# Side-chain preferences at the interface between a minibinder and VapC

## The target and its binding site

The tRNA(fMet)-specific endonuclease VapC is the toxin of a bacterial toxin–antitoxin system and blocks translation by cleaving initiator tRNA.

Target sequence: MKLLIDANVLLDVLQNREPHVQSSSVVWKLCETEKAKGYVSALTFANLVYIMRKELEPKKIKETLDALSLIFEFSDFNVSDLTHAAELEWDDFEDALQSVTAERVHADYIITRNVRDFTKSKVVAFTPSELIARI

Starting design, a 64-residue minibinder: ESEEMKEVKKLLKKAREMVKAEGNPDIVFSNADYLMFNLTRSLFKIILQGKPLSDFIKYAKKVL

A model of the two together, with the target as the first chain:
Amino acid sequence: MKLLIDANVLLDVLQNREPHVQSSSVVWKLCETEKAKGYVSALTFANLVYIMRKELEPKKIKETLDALSLIFEFSDFNVSDLTHAAELEWDDFEDALQSVTAERVHADYIITRNVRDFTKSKVVAFTPSELIARI
Amino acid sequence: ESEEMKEVKKLLKKAREMVKAEGNPDIVFSNADYLMFNLTRSLFKIILQGKPLSDFIKYAKKVL
């Protein structure tokens, strides 16, 4: 089972965000125990660094990347991905780029708390709780 | 990559081998699965608190 993991699912665990941390932690356990293959886009990492800028010191960014790489596989993106995402004409370009990335890595699902943002995605999106209910 | 991060990777790979050795193919999480998650959560907590990786290494060696 291959999953594209959205920033909010990562942040739920990194920042202990209640009430979501419990279901997002199950997704993390699936990935770190290799019961699922978790992909994270390189763009998602850049967003994590920005969101966490008040607690994540610049000197710790590489350690964070290396630690996340033990659990998740980072996916690059290129101009072709940008072009494909732009052609979708979604209101939220970043979400369109996540959908294109999920297609390219052959993810079975996108895992996000914002499933409504992915209603047009070819790769179906689930919340962590919805994924747990289906496995 | 620092020598500390190499040691972190080695310890977490050891924990993952314990998960595989239990041979649990189902989505039921074992004690080894919870240990692996607790180790990774401790690692990120230490990083985000600005503490040195040696604090994690010391902890992981006690529980592994």

The site on VapC is largely helical. One stretch presents Ser25, Trp28, Lys29, Glu32 and Thr33, then runs into a loop carrying Glu34 and Lys35. Another presents the charged Lys60, Lys62, Glu63 and Asp66, followed by the nonpolar Ala67, Leu68, Leu70 and Ile71. The binder meets this surface with three helices and their connecting loops.

All structures and binding outcomes described here are computational predictions, not experimental measurements. Each mutant is made from, and compared with, the best design so far, called the incumbent.

## The second helix and the amino terminus

I46T is expected to leave binding as it is. Neither isoleucine nor threonine at this position in the binder's second helix keeps a stable contact with VapC, which probably explains why a smaller, more polar side chain matters so little. The starting design remains the incumbent.

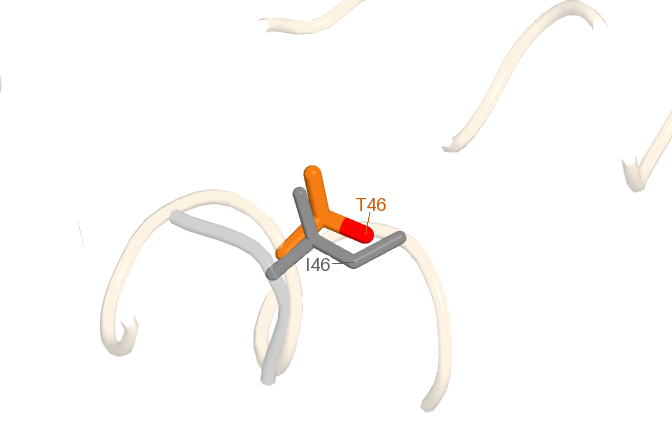
The I46T change, with the old side chain in gray and the new in orange; target residues, blue in other close-ups, are too distant to appear. Throughout, dashed lines are the polar contacts of just the one model drawn; the text goes by what most predictions agree on, which may be fewer bonds.

Predicted binding by the F37Y mutant resembles that of the incumbent. Phe37, also in the second helix, lies against Ser25, Lys29 and Glu32 of VapC. Tyrosine preserves this packing and adds a hydrogen bond to Ser25, while the bond from the binder's backbone to Glu32 disappears. The shared aromatic ring appears to matter more than the hydroxyl, and phenylalanine stays.

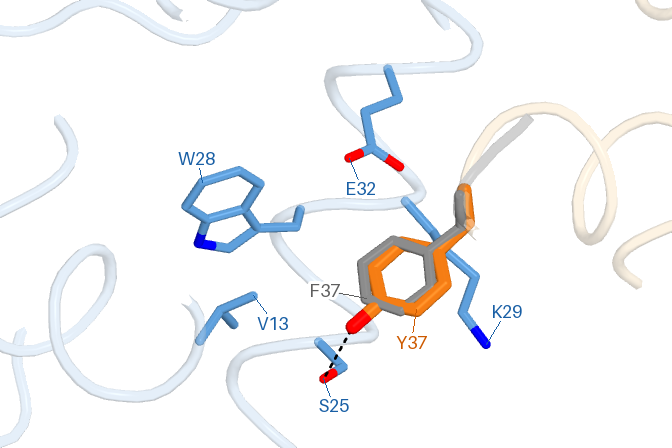
F37Y beside target residues Val13, Ser25, Trp28, Lys29 and Glu32.

With E1D in place, modelled binding is about the same as for the incumbent. The binder's terminal Glu1 only grazes Lys62 and Asp66 of the target. Aspartate forms a salt bridge with Lys62 but also sits near the negative charge of Asp66, so attraction and repulsion may cancel. The change is not kept.

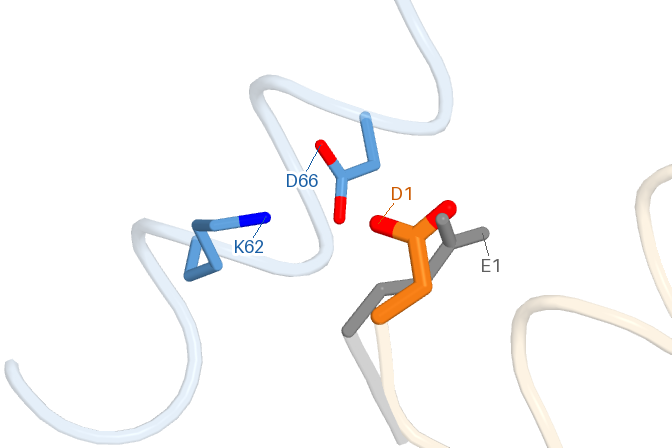
E1D with target residues Lys62 and Asp66.

## The first loop and the surface around VapC Lys35

Once N24T is introduced, the predicted interaction strengthens greatly. Asn24, in the loop after the binder's first helix, hydrogen-bonds to the target's Lys35 through its backbone, whereas threonine does so through its side chain. The branched threonine may also steady the loop, although the contacts alone hardly explain so large a gain. This mutant becomes the incumbent.

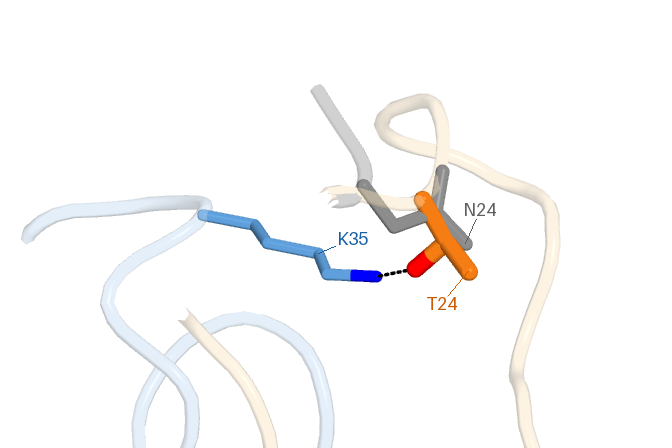
N24T next to target residue Lys35.

F37V is expected to weaken binding. In the new incumbent, the binder's Phe37 spans Val13, Ser25, Trp28, Lys29 and Glu32 of VapC, of which valine reaches only Lys29 and Glu32. The backbone bond to Glu32 is lost, and binder residues Phe29, Tyr34 and Met36 also give up packing. The binder's Arg41 gains contacts with the target's Ser25 and Trp28, but apparently cannot replace the ring, so Phe37 is retained.

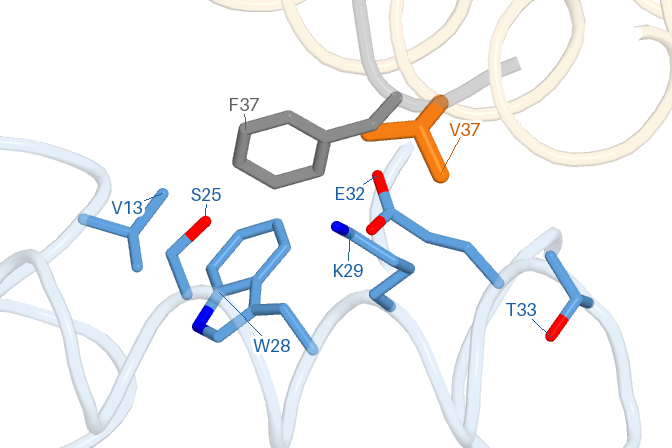
F37V among target residues Val13, Ser25, Trp28, Lys29, Glu32 and Thr33.

Computed binding by the D33A mutant surpasses that of the incumbent. Asp33, in the binder's second helix, rests on the target's Thr33 and forms a salt bridge with Lys35, whereas alanine only brushes Glu32 and Thr33. Elsewhere, binder Leu12 gains packing against target Leu70, and binder Ile27 moves from target Ile135 to Lys35. The binder's Thr24 loses its bond to Lys35, and its Phe29 leaves target Lys29. Removing a carboxylate near the target's Glu32 may outweigh these losses. D33A is carried forward with N24T.

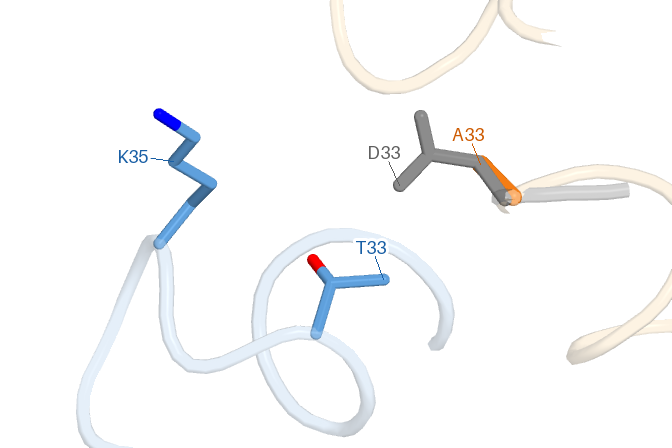
D33A with target residues Thr33 and Lys35.

## The middle of the second helix

With F44S in place, predicted binding is far weaker than for the incumbent. The binder's Phe44 occupies a hydrophobic patch formed by Leu14, Trp28, Ala67, Leu68 and Ile71 of VapC. The mutant cannot be placed on the target reliably, so its contacts are unknown. A small, polar serine presumably leaves this patch uncovered, and the change is discarded.

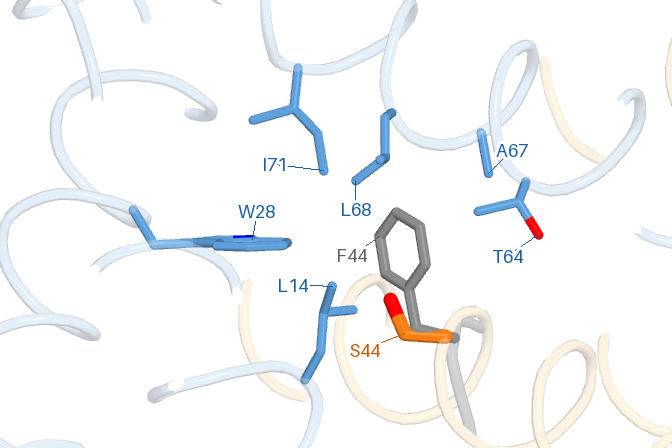
F44S among target residues Leu14, Trp28, Thr64, Ala67, Leu68 and Ile71.

Once T40R is introduced, the modelled interaction weakens sharply. The binder's Thr40 hydrogen-bonds to the target's Glu32 and fits against both that residue and Ile71. Arginine keeps this packing, reaches Trp28 and forms a salt bridge with Glu32. However, surrounding contacts shift, and binder Phe37 loses both its contact with target Val13 and its backbone bond to Glu32. The long side chain probably crowds its neighbours at a cost that the charge pair cannot repay. Thr40 stays.

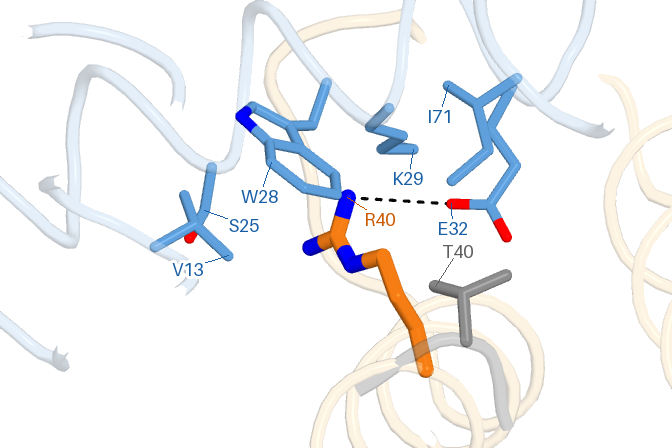
T40R with target residues Val13, Ser25, Trp28, Lys29, Glu32 and Ile71.

R41W is expected to leave binding essentially unchanged. The binder's Arg41 hydrogen-bonds to Asn16 in a target loop, while tryptophan makes only glancing contact with the target's Val13. The bond to Asn16 therefore seems to contribute little, but the indole offers no advantage and is not adopted.

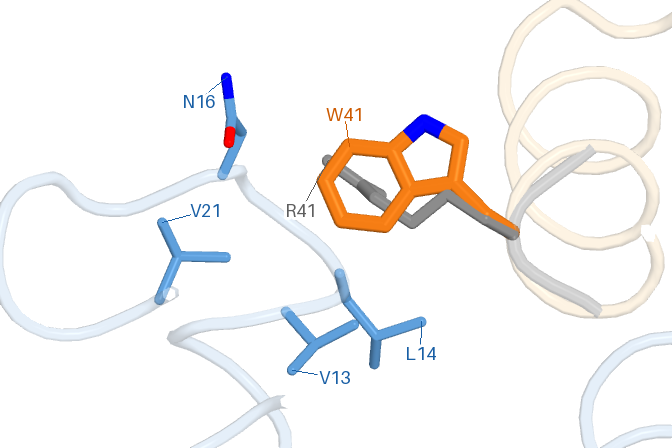
R41W near target residues Val13, Leu14, Asn16 and Val21.

Predicted binding by the T40A mutant trails that of the incumbent. Alanine lacks the hydroxyl that bonds to the target's Glu32 and scarcely reaches either Glu32 or Ile71. The backbone bond from binder Phe37 to Glu32 is again lost. Taken with T40R, this suggests that the position needs a compact side chain that can both pack and hydrogen-bond, and threonine is retained.

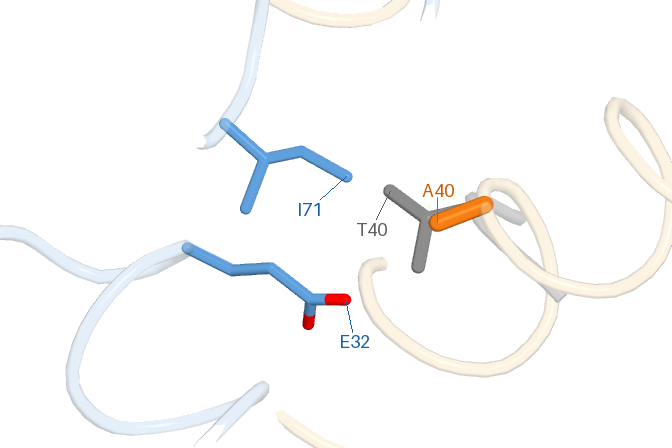
T40A beside target residues Glu32 and Ile71.

## The first loop and the third helix

With I27Y in place, computed binding is much the same as for the incumbent. Ile27, in the binder's first loop, leans on Thr33 and Lys35 of VapC, and tyrosine meets the same residues. The larger side chain finds no new partner, consistent with the lack of gain, and the incumbent stands.

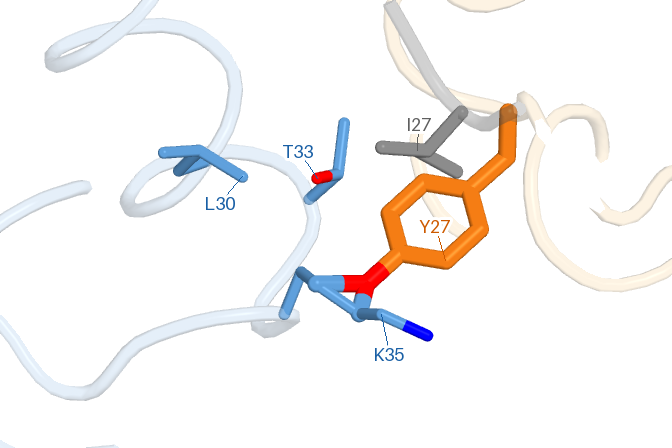
I27Y with target residues Leu30, Thr33 and Lys35.

Once L53H is introduced, the predicted interaction becomes much weaker. Leu53, in the binder's third helix, sits against the target's Glu63, whereas histidine holds no lasting contact. The backbone bond from binder Lys51 to target Lys60 also disappears, as does the packing of binder Leu12 against target Leu70. These wider losses suggest that leucine helps seat the helical bundle in a way the more polar imidazole cannot. The change is rejected.

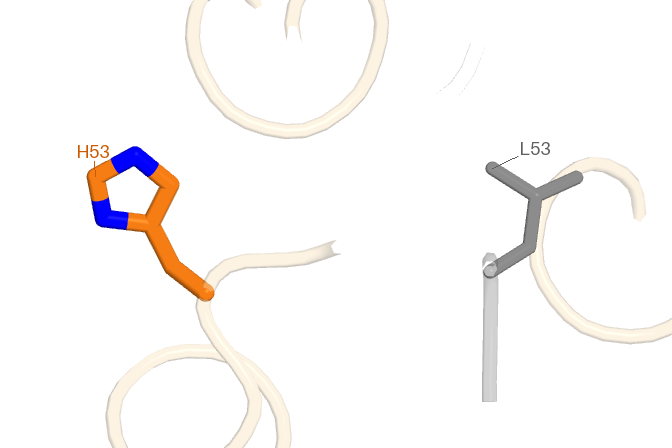
L53H, with the old binder superimposed on the new pose and no target residue near enough to draw.

I27N is expected to make little difference to binding. Asparagine gives up the contacts that binder Ile27 makes with target Thr33 and Lys35, while the backbone of binder Thr24 gains a hydrogen bond to Lys35. That bond may compensate, or packing here may simply matter little, as I27Y also hints. Isoleucine remains.

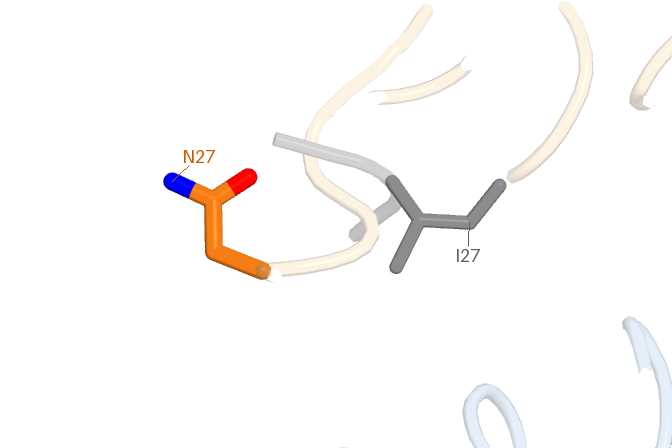
I27N, with the old binder overlaid on the new pose and no target residue within drawing distance.

## Contacts along the target helices

Modelled binding by the L12F mutant exceeds that of the incumbent. In the binder's first helix, both Leu12 and its replacement lie against Leu70 of VapC. Meanwhile, binder Thr40 shifts its packing from target Glu32 to Trp28, and binder Phe44 loses contact with target Ile71. The broader ring may cover Leu70 more fully, although the contacts do not establish this. L12F joins N24T and D33A in the incumbent.

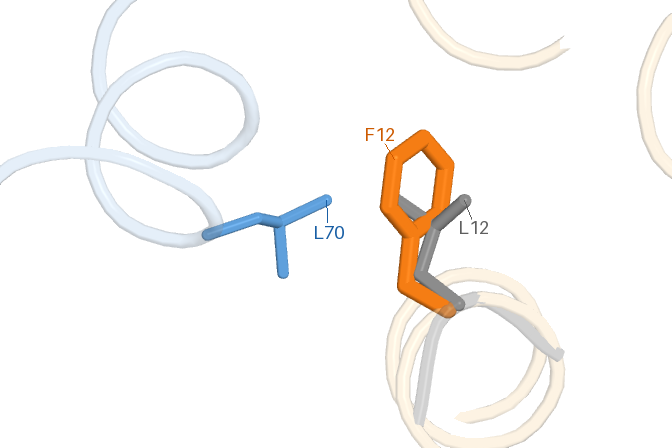
L12F next to target residue Leu70.

With K51Y in place, predicted binding is on a par with that of the incumbent. Lys51, in the loop before the binder's third helix, hydrogen-bonds to the target's Lys60 through its backbone, and tyrosine does the same. A main-chain contact plausibly depends little on the side chain it carries. The change is not taken forward.

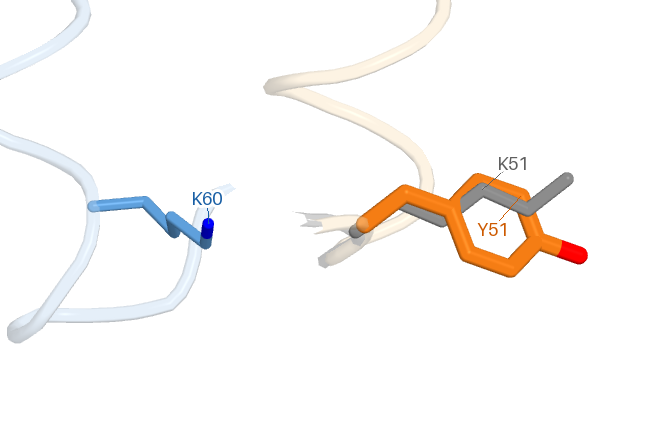
K51Y beside target residue Lys60.

Once F37Q is introduced, the computed interaction weakens. Glutamine hydrogen-bonds to the backbone of the target's Ser25, but of the broad surface covered by the binder's Phe37 it packs against Lys29 alone. New contacts from binder Ala33 to target Lys29, and from binder Thr40 to target Glu32, do not make up the difference. Since valine also falls short while tyrosine is tolerated, the aromatic ring is the likely requirement, and Phe37 is kept.

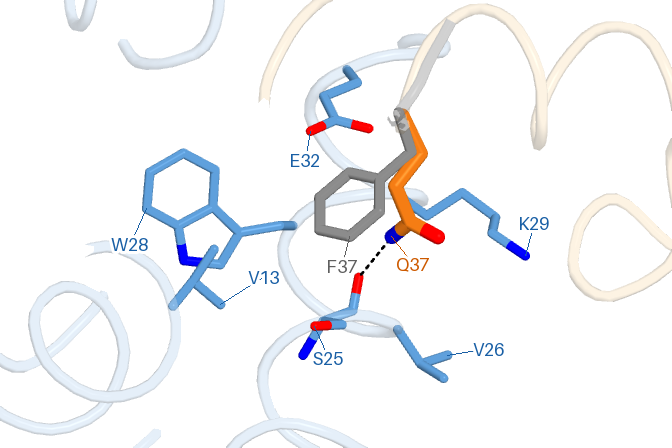
F37Q among target residues Val13, Ser25, Val26, Trp28, Lys29 and Glu32.

## The interface as a whole

The best design carries L12F, N24T and D33A. It is predicted to bind far better than the starting design, and its interface is modelled with confidence.

Final sequence: ESEEMKEVKKLFKKAREMVKAEGTPDIVFSNAAYLMFNLTRSLFKIILQGKPLSDFIKYAKKVL

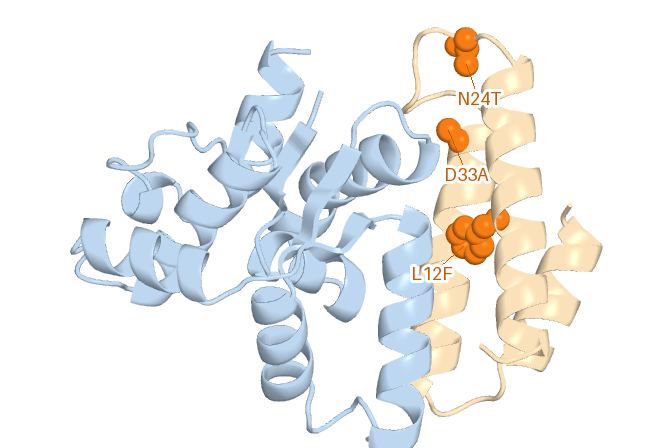
The final complex, with VapC in pale blue, the binder in pale orange and the side chains that differ from the start as orange spheres.

The predictions favor a binder anchored by its second helix. Phenylalanine at position 44 covers the hydrophobic patch around the target's Leu14, Trp28 and Leu68, and an aromatic ring at position 37 lies along target Ser25, Lys29 and Glu32. Between them, a compact threonine at position 40 bonds to Glu32. The other helices lend support through leucine at position 53, against target Glu63, and phenylalanine at position 12, against target Leu70. Near the target's Lys35, threonine is preferred to asparagine at binder position 24, and alanine to aspartate at position 33. The binder's Arg16 and Lys20 form salt bridges with target Glu34 in both the starting and final designs, although no mutant tests their importance.

The changes tried at binder positions 1, 27, 41, 46 and 51 leave predicted binding about the same. The predictions argue against replacing the rings at 37 and 44 with small or polar non-aromatic residues, putting a much longer or shorter side chain at 40, or placing histidine at 53. They also caution against valuing a salt bridge for its own sake, since at positions 33 and 40 the favored residue is one that forms none.